# Designing a minibinder for ribosomal protein bS20

The target is the bacterial small ribosomal subunit protein bS20.

Target sequence: MATHKSAIKRHKQSLKRRLSNQMRRTRIKTLTKELIIAVDAGDRATAEKTLKEAVPVIQKAASAGTIHRNSAGRKVSRLTRKFNSLPSGQ

Starting binder sequence: PSMEEELLAIMFRLLDLAAEGGPPRHFRRAGREVRRVLREFGERRLLRRFERLFRRYERRIDAEPSPIRQNLLILEFAEEFVELVY

Backbone model:
């Protein structure tokens, strides 16, 4: 009986962790999509806002174990380079 | 399956559809499914709390013209929903 209750608790906590990880991954993907669209449209204001939102989300995902720190660094670098592809002052 | 398992399954499906860029009607469907589950389990107090949360995000989503931003709001809703249940 105690083993069964413990297995149920572990299962519920596992589902919560899986959902949290999926939420973090989906948010990163969604913000990445918005950044690419804004940059391709030349919308510097939206691109800058989106990058400023995305960096903390990616860093949080790394600290939470959703993604590896090296992967987070590469992703931030790629997004920053995408933003910097916009002409200066435009 | 337990109430929590059914609720999280609803959230998994909602997040999958949001990730694909689905329309906001998936948000409303998820709300109907959550209400059904909470009523089936007799959770009147949790249902009232859920309705306040759901209506707040429904208004924000309806006011948001960007489909991408609508999906970000759905993700915020899902985070708050998990905290409500757990």
């Amino acid at each position: 009986m105690a083993t069964h209750k413990s297995a149920i608790k572990r299962h519920k906590q596992s589902l919560k962790r899986r959902l949290s990880n999926q939420m973090r991954r989906t948010r990163i993907k969604t913000l990445t999509k918005e950044l690419i669209i804004a940059v391709d449209a030349g919308d510097r204001a939206t691109a800058e806002k989106t990058l400023k939102e995305a960096v903390p989300v990616i860093q949080k995902a790394a600290s939470a174990g959703t993604i590896h720190r090296n992967s987070a660094g590469r992703k931030v670098s790629r997004l920053t380079r995408k933003f910097n592809s916009l002409p200066s002052g435009q | 399956p337990s109430m929590e398992e059914e609720l999280l399954a609803i959230m998994f499906r909602l997040l999958d559809l949001a990730a694909e860029g689905g329309p906001p009607r998936h948000f409303r469907r998820a709300g109907r499914e959550v209400r059904r589950v909470l009523r089936e389990f007799g959770e009147r107090r949790l249902l009232r709390r859920f309705e306040r949360l759901f209506r707040r995000y429904e208004r924000r989503i309806d006011a948001e013209p960007s489909p991408i931003r609508q999906n970000l709001l759905i993700l915020e809703f899902a985070e708050e929903f998990v905290e409500l249940v757990y």

All structures and outcomes here are computed rather than measured, with each effect judged at the interface of a predicted complex.

## The face of helix 4

Q: Is any binding benefit predicted from changing the binder by S66N and N71F together?

A: Yes, a predicted benefit over the starting design. Neither S66, in a loop, nor N71, on helix 4, has a steady partner on the target. The new F71 rests against target T26 and T30, while N66 just grazes target E34. Elsewhere, binder L8 reaches target L19 and binder A78 reaches target M23, although binder L15 loses its contacts. The changes arrive together, so neither can claim the gain alone. Both are carried forward.

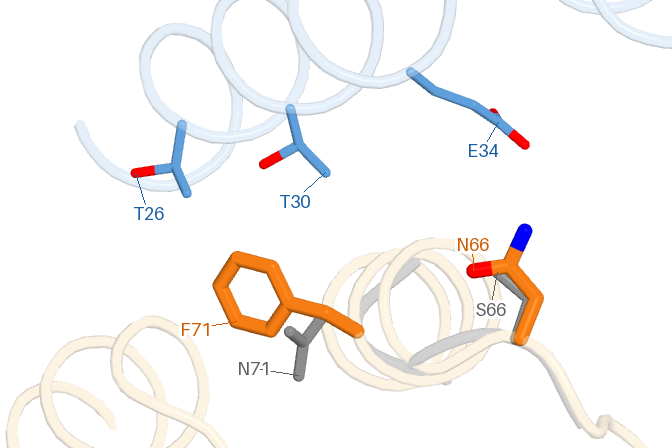
N71F and S66N are shown near target T26, T30 and E34, with old side chains in gray, new ones in orange and target residues in blue. Only one of the repeated predictions is pictured each time, with dashes for its possible hydrogen bonds; some don't hold up in repeat predictions, and the text doesn't count them.

Q: What is the expected effect on affinity of F71N with V82Y?

A: A large decrease from the best design so far. Restoring asparagine at binder position 71 gives up the contact with target T26 and T30. Y82 keeps valine's partners, target K16 and L19, and adds M23, but binder E83 loses its salt bridge to target K16. Tyrosine may be too bulky for this spot, though the variant cannot separate that from the effect of F71N. Neither change is kept.

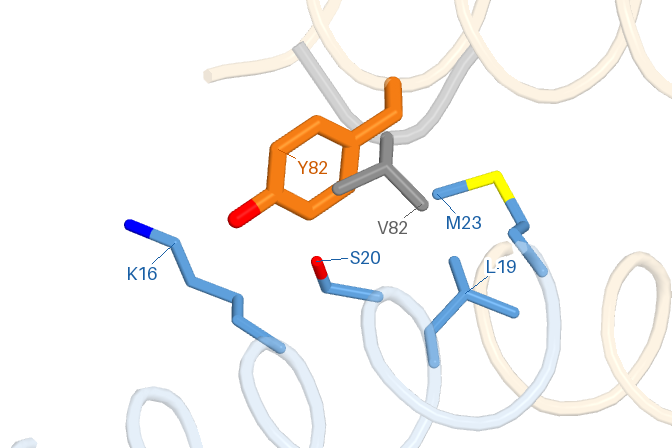
V82Y is shown with target K16, L19, S20 and M23.

Q: Would L75R make the binder better?

A: Probably not; it looks far worse in the prediction. Binder L75 lies against target M23, T26 and R27, and with arginine there the binder can no longer be placed reliably on the target. A plausible reason is that a long, charged side chain disrupts nonpolar packing and brings a positive charge close to target R27. L75 stays.

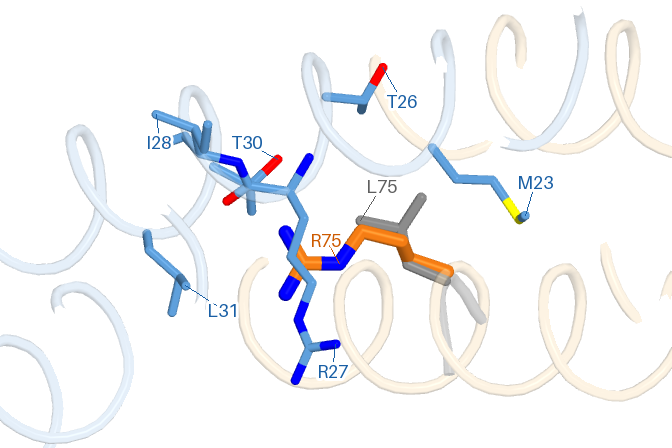
L75R is overlaid on the earlier design's pose, among target M23, T26, R27, T30 and L31.

## The later turns of helix 1

Q: Is A19G likely to strengthen binding?

A: Yes, stronger binding is predicted. Neither alanine nor glycine at binder position 19 makes steady contact with the target, so the effect appears indirect. Binder E5 now reaches target L15, binder L15 regains target M23, and binder Y86 hydrogen bonds to the backbone of target K12. In exchange, binder L8 and A78 let go of target L19 and M23, respectively. Glycine's flexibility may let helix 1 settle differently, but the contacts do not establish a cause. A19G is carried forward.

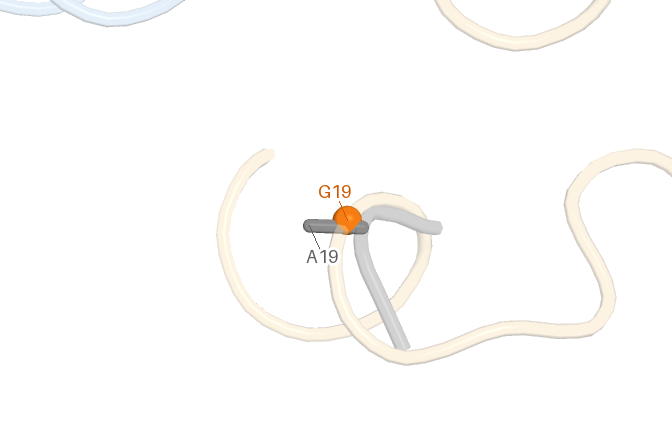
A19G is shown with no target residue near enough to draw.

Q: How would you characterise the modelled binding outcome of M11K?

A: Severely impaired binding is predicted. Binder M11 sits against target L19, and lysine still reaches that leucine, presumably through its carbon chain. However, it brings a charged tip to a nonpolar contact, where shedding water may be costly. Binder L75 also loses target M23, and the hydrogen bond from binder Y86 to the target backbone disappears. The design keeps M11.

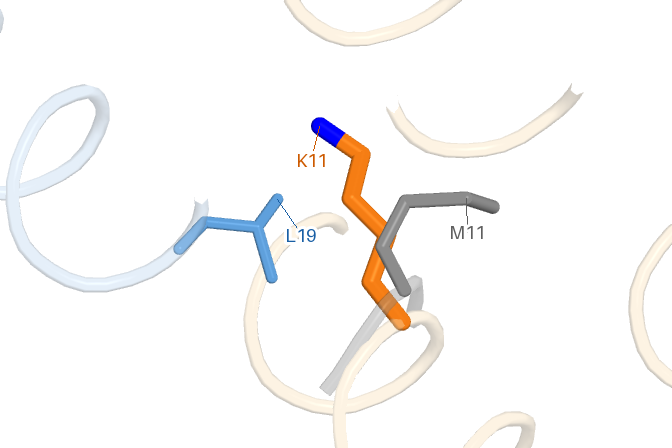
M11K is shown beside target L19.

## The nonpolar core and its charged border

Q: Relative to the best design so far, would F12D with L75F be expected to raise or lower binding?

A: Lower it, most likely, and by a lot. Binder F12 normally covers target R18, L19 and Q22, while binder L75 meets target M23, T26 and R27. The variant yields no trustworthy bound arrangement, so its contacts are unknown. Aspartate removes a broad nonpolar surface, and a rigid ring may not fit where leucine does. Either could be responsible, and both are dropped.

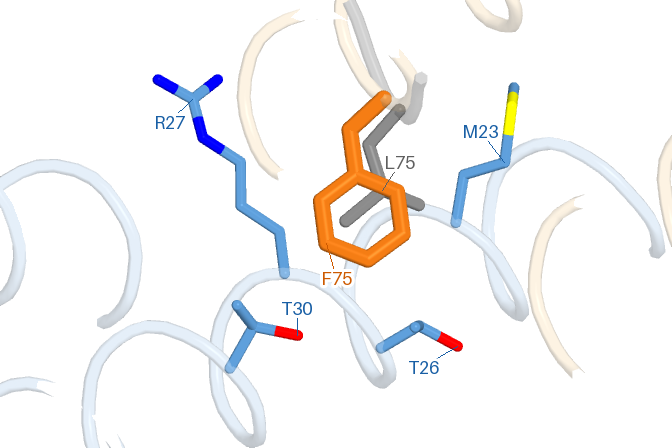
L75F is shown with target M23, T26, R27 and T30.

Q: Is there any predicted binding benefit from R69Y?

A: None; it is a predicted liability. Binder R69 forms salt bridges with target E34 and E53 and a hydrogen bond with target T50, although it lies near the like charge of target K49. Tyrosine keeps the hydrogen bond and leans against target E34 and K49, but it has no charge to offer the glutamates. Losing that attraction seems to outweigh any relief from repulsion. R69 stays.

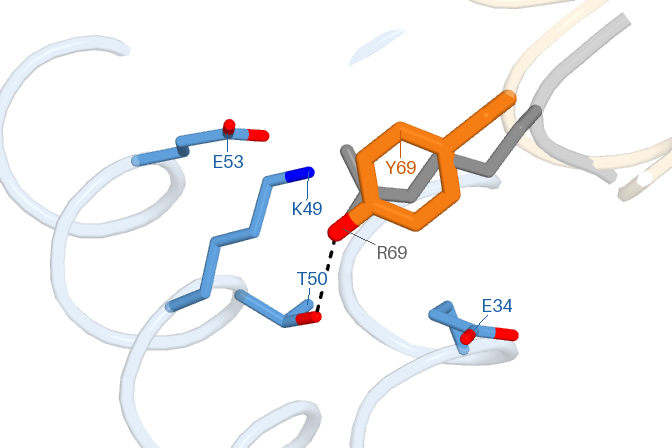
R69Y is shown among target E34, K49, T50 and E53.

Q: What shift in affinity is expected for the variant with L72Q and E79D?

A: A large predicted decrease. Binder L72 nestles against target T30 and L31. Glutamine keeps T30 and gains a hydrogen bond to target E34, but gives up L31. At binder position 79, the shorter aspartate holds the salt bridge to target R27 while losing contact with target M23. Both changes sacrifice nonpolar contact, which the new hydrogen bond apparently cannot repay, but this variant alone does not show which matters more. Neither is kept.

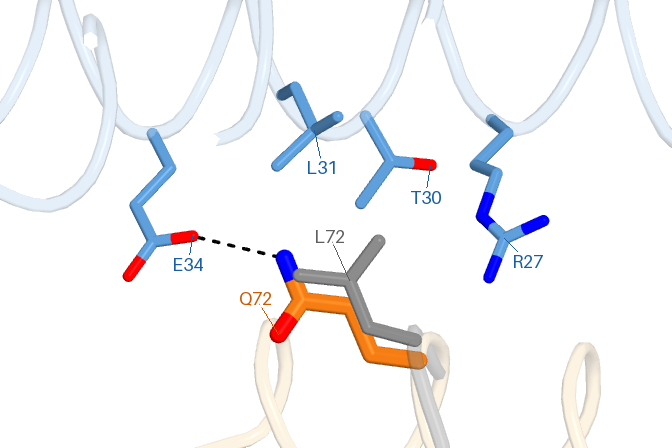
L72Q is shown with target R27, T30, L31 and E34.

Q: Would L75F together with E79Y improve the binder?

A: Probably not; its predicted binding is far worse. Binder L75 and E79 both touch target M23, and E79 also pairs with target R27. With rings at both positions, the prediction finds no dependable way to dock the binder. These residues are a helical turn apart, so crowding is plausible. L75F has now appeared in two such variants, though each time with another change. The design stays as it is.

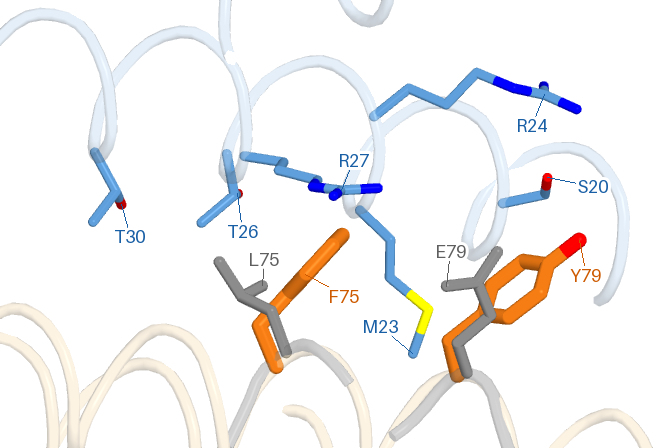
L75F and E79Y are shown near target S20, M23, R24, T26, R27 and T30.

Q: Is E79D on its own likely to strengthen binding?

A: No, it is predicted to be about neutral. Binder E79 lies against target M23 and forms a salt bridge with target R27, whereas D79 here only brushes M23 and lacks the bridge. Those contacts therefore seem dispensable. Because E79D costs little by itself, L72Q becomes the likelier cause of the earlier drop when the two are combined. With no gain, E79 stays.

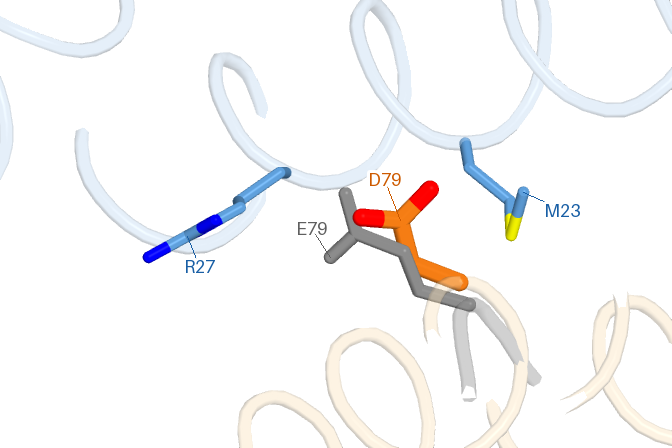
E79D is shown beside target M23 and R27.

Q: What binding outcome is computed for E5L with R69N?

A: Greatly impaired binding, by prediction. Binder E5 hydrogen bonds to target H11 and touches target L15, while leucine keeps only a faint contact with the latter. N69 has no steady partner, so arginine's links to target E34, E53 and T50 all vanish. The result fits the lesson of R69Y, that this acidic patch seems to favor a long, positive side chain, though E5L may contribute. Both changes are discarded.

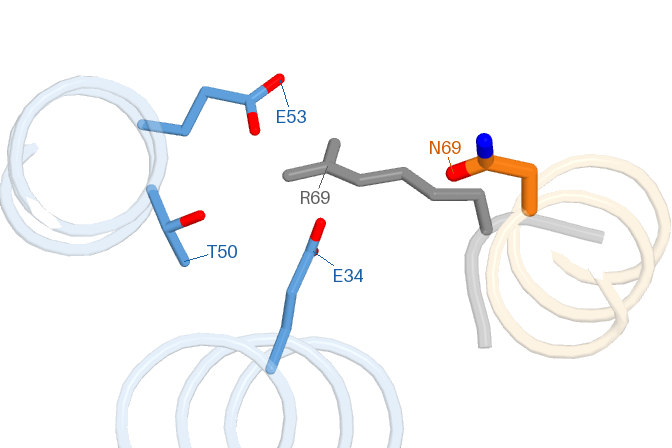
R69N is shown with target E34, T50 and E53.

Q: Compared with the best design so far, should L75M with Y86H raise or lower predicted binding?

A: Lower it sharply, most likely. Methionine at binder position 75 keeps target T26 and R27 but trades M23 for T30. At the binder's C-terminus, Y86 lies along target K12 and K16 and hydrogen bonds to the K12 backbone, whereas the smaller histidine retains only K16. The cost could come from the shifted central packing, the looser end, or both. Neither change is adopted.

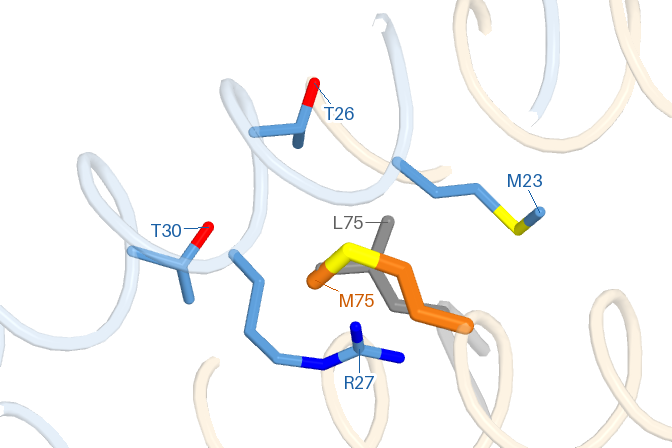
L75M is shown among target M23, T26, R27 and T30.

## Helix 1 against the target's leucines

Q: Does L8A bring any binding benefit?

A: Yes, a predicted benefit. Alanine at binder position 8 still touches target L15, as leucine does. Meanwhile binder L15 gains target Q22, and binder A78 and V82 both gain target M23. The smaller side chain may allow the helices to seat more snugly. The gain comes despite some losses, including the salt bridge from binder E4 to target K12 and the hydrogen bond from binder R69 to target T50. L8A is carried forward.

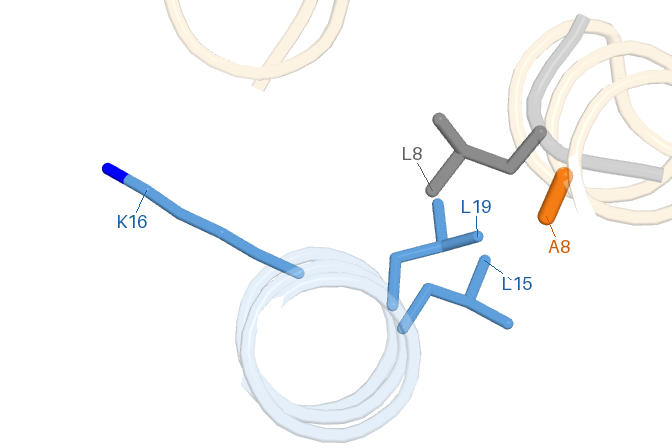
L8A is shown with target L15, K16 and L19.

Q: What difference in affinity is expected for the M11I variant?

A: None to speak of is predicted. Isoleucine takes over methionine's contact with target L19, and binder A8 shifts from target L15 to L19. Set beside M11K, this suggests that nonpolar character matters more than exact shape at binder position 11. M11 is retained.

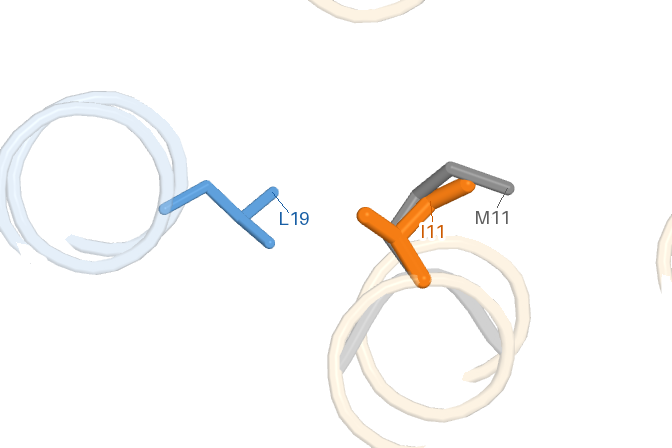
M11I is shown next to target L19.

## The rim of the interface

Q: Would E4Q with I68K make the binder better?

A: Probably not; the modelled binding looks far worse. Glutamine at binder position 4 still meets target K12 but no longer offers it an opposite charge. Binder I68 rests against target E34, and lysine forms no salt bridge with that glutamate, merely skimming target T30 and I37. Lost packing, lost charge attraction or both could explain the drop. Neither change is kept.

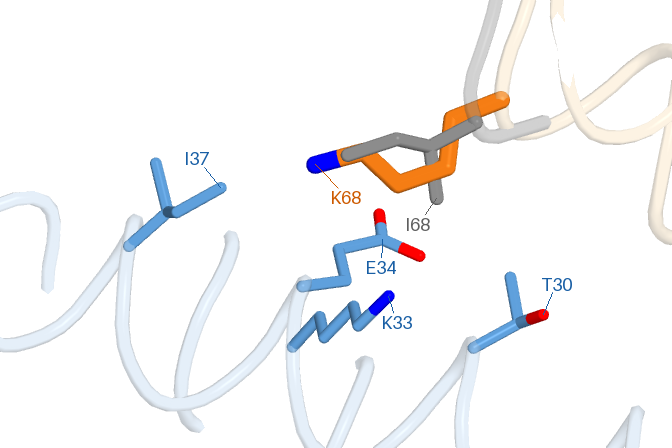
I68K is shown near target T30, K33, E34 and I37.

Q: Is E83R likely to tighten binding?

A: No, the prediction is roughly neutral. Binder E83 forms a salt bridge with target K16, while arginine finds no steady partner. Even reversing the charge makes little difference, perhaps because water competes for such a bridge and arginine can turn away from the lysine. E83 stays.

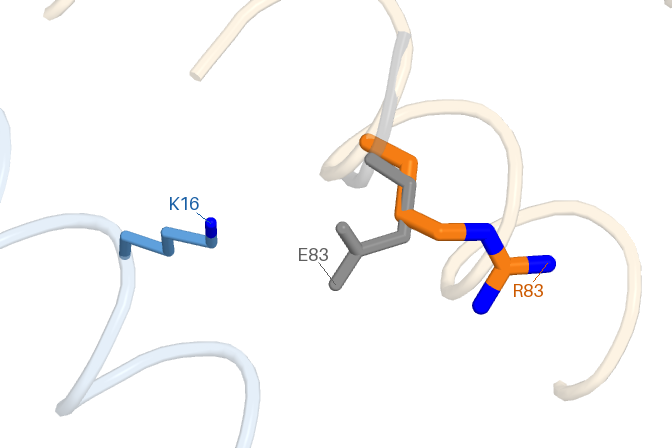
E83R is shown beside target K16.

Q: How would you describe the binding outcome of E4D?

A: Essentially unchanged binding is predicted. Aspartate touches target K12 just as glutamate does, and it keeps the negative charge. Binder position 4 thus appears to tolerate a shorter side chain, but whether it needs the charge remains open. The design keeps E4.

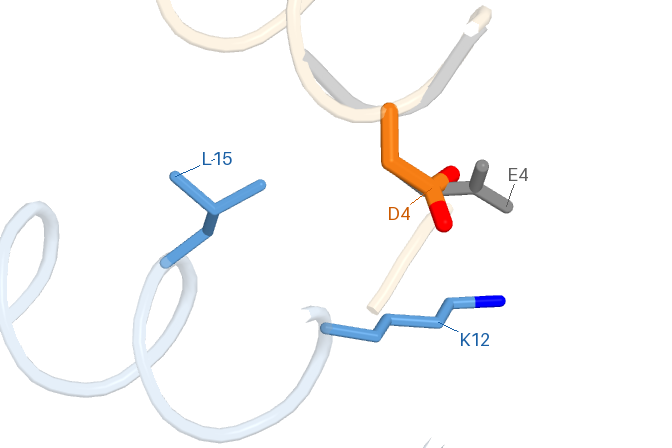
E4D is shown with target K12 and L15.

Q: Relative to the best design so far, would E5A be expected to raise or lower binding?

A: Neither; predicted binding stays about the same. Binder E5 lies against target H11 and hydrogen bonds to it, whereas alanine makes only glancing contact with target H11 and L15. That hydrogen bond seems to add little. This points toward R69N as the main cost in its pairing with E5L, although leucine need not behave like alanine. E5 remains.

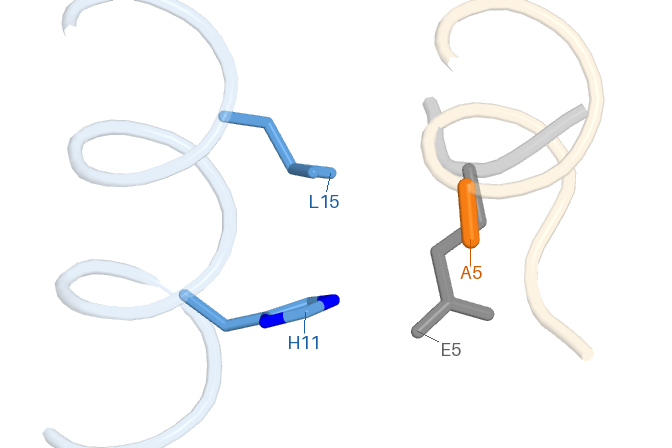
E5A is shown near target H11 and L15.

Q: Is any binding benefit predicted from F71S?

A: No benefit and no harm are predicted. The ring of binder F71 covers target T26 and T30, while serine scarcely reaches T30. Binder M11 also loses target L19, and the contacts do not explain why these losses cost so little. The ring appears unnecessary in this design, a further reason not to credit it with the gain from S66N and N71F. F71 stays.

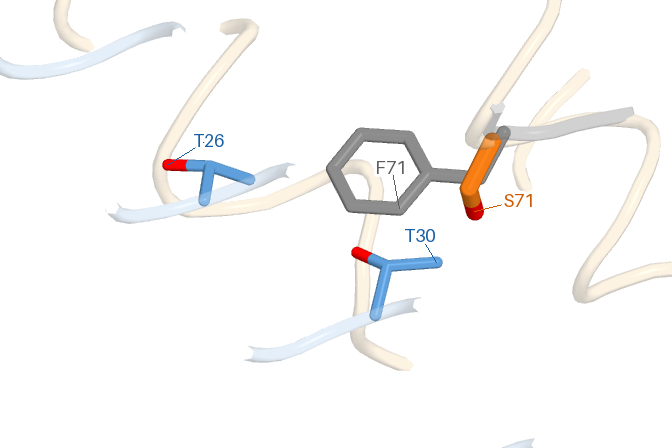
F71S is shown beside target T26 and T30.

## The whole interface

The best design overall carries L8A, A19G, S66N and N71F. Its predicted binding is far better than that of the starting design, and its interface is modelled with confidence.

Final binder sequence: PSMEEELAAIMFRLLDLAGEGGPPRHFRRAGREVRRVLREFGERRLLRRFERLFRRYERRIDAEPNPIRQFLLILEFAEEFVELVY

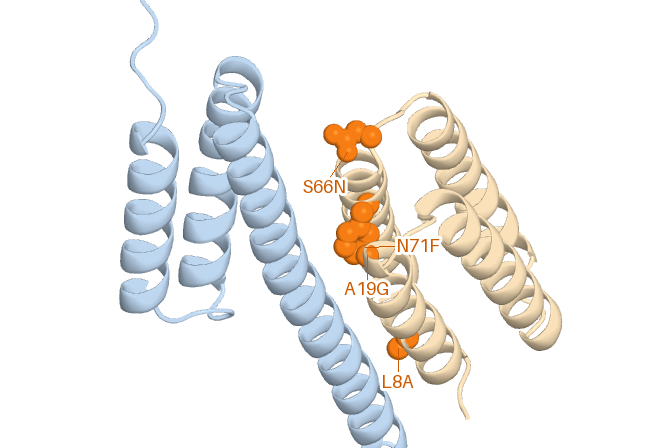
The final complex is shown with the target in pale blue, the binder in pale orange and the side chains that differ from the start as orange spheres.

The predictions favor a binder that lays well-fitted nonpolar side chains along the target's helical surface from L15 through L19 and M23 to L31. On binder helix 4, that means leucine at 75, probably leucine at 72, and a compact residue such as valine at 82. On helix 1, they favor methionine or isoleucine at 11, a small alanine at 8, and glycine at 19, outside the direct contacts. Binder F12, I68 and Y86 are sensible to keep, though each is changed only alongside another residue.

Among the binder's charged residues, R69 has the clearest support, facing target E34 and E53. Binder positions 4, 5, 71, 79 and 83 each accept at least one substitution with little predicted effect, so a visible contact is not always an important one.

The predictions argue against a positive charge at binder position 11 or 75, and against removing the one at 69. With less certainty, because the evidence comes from paired changes, they also disfavor a polar residue at 72, an acid at 12, and aromatic rings at 75, 79 or 82.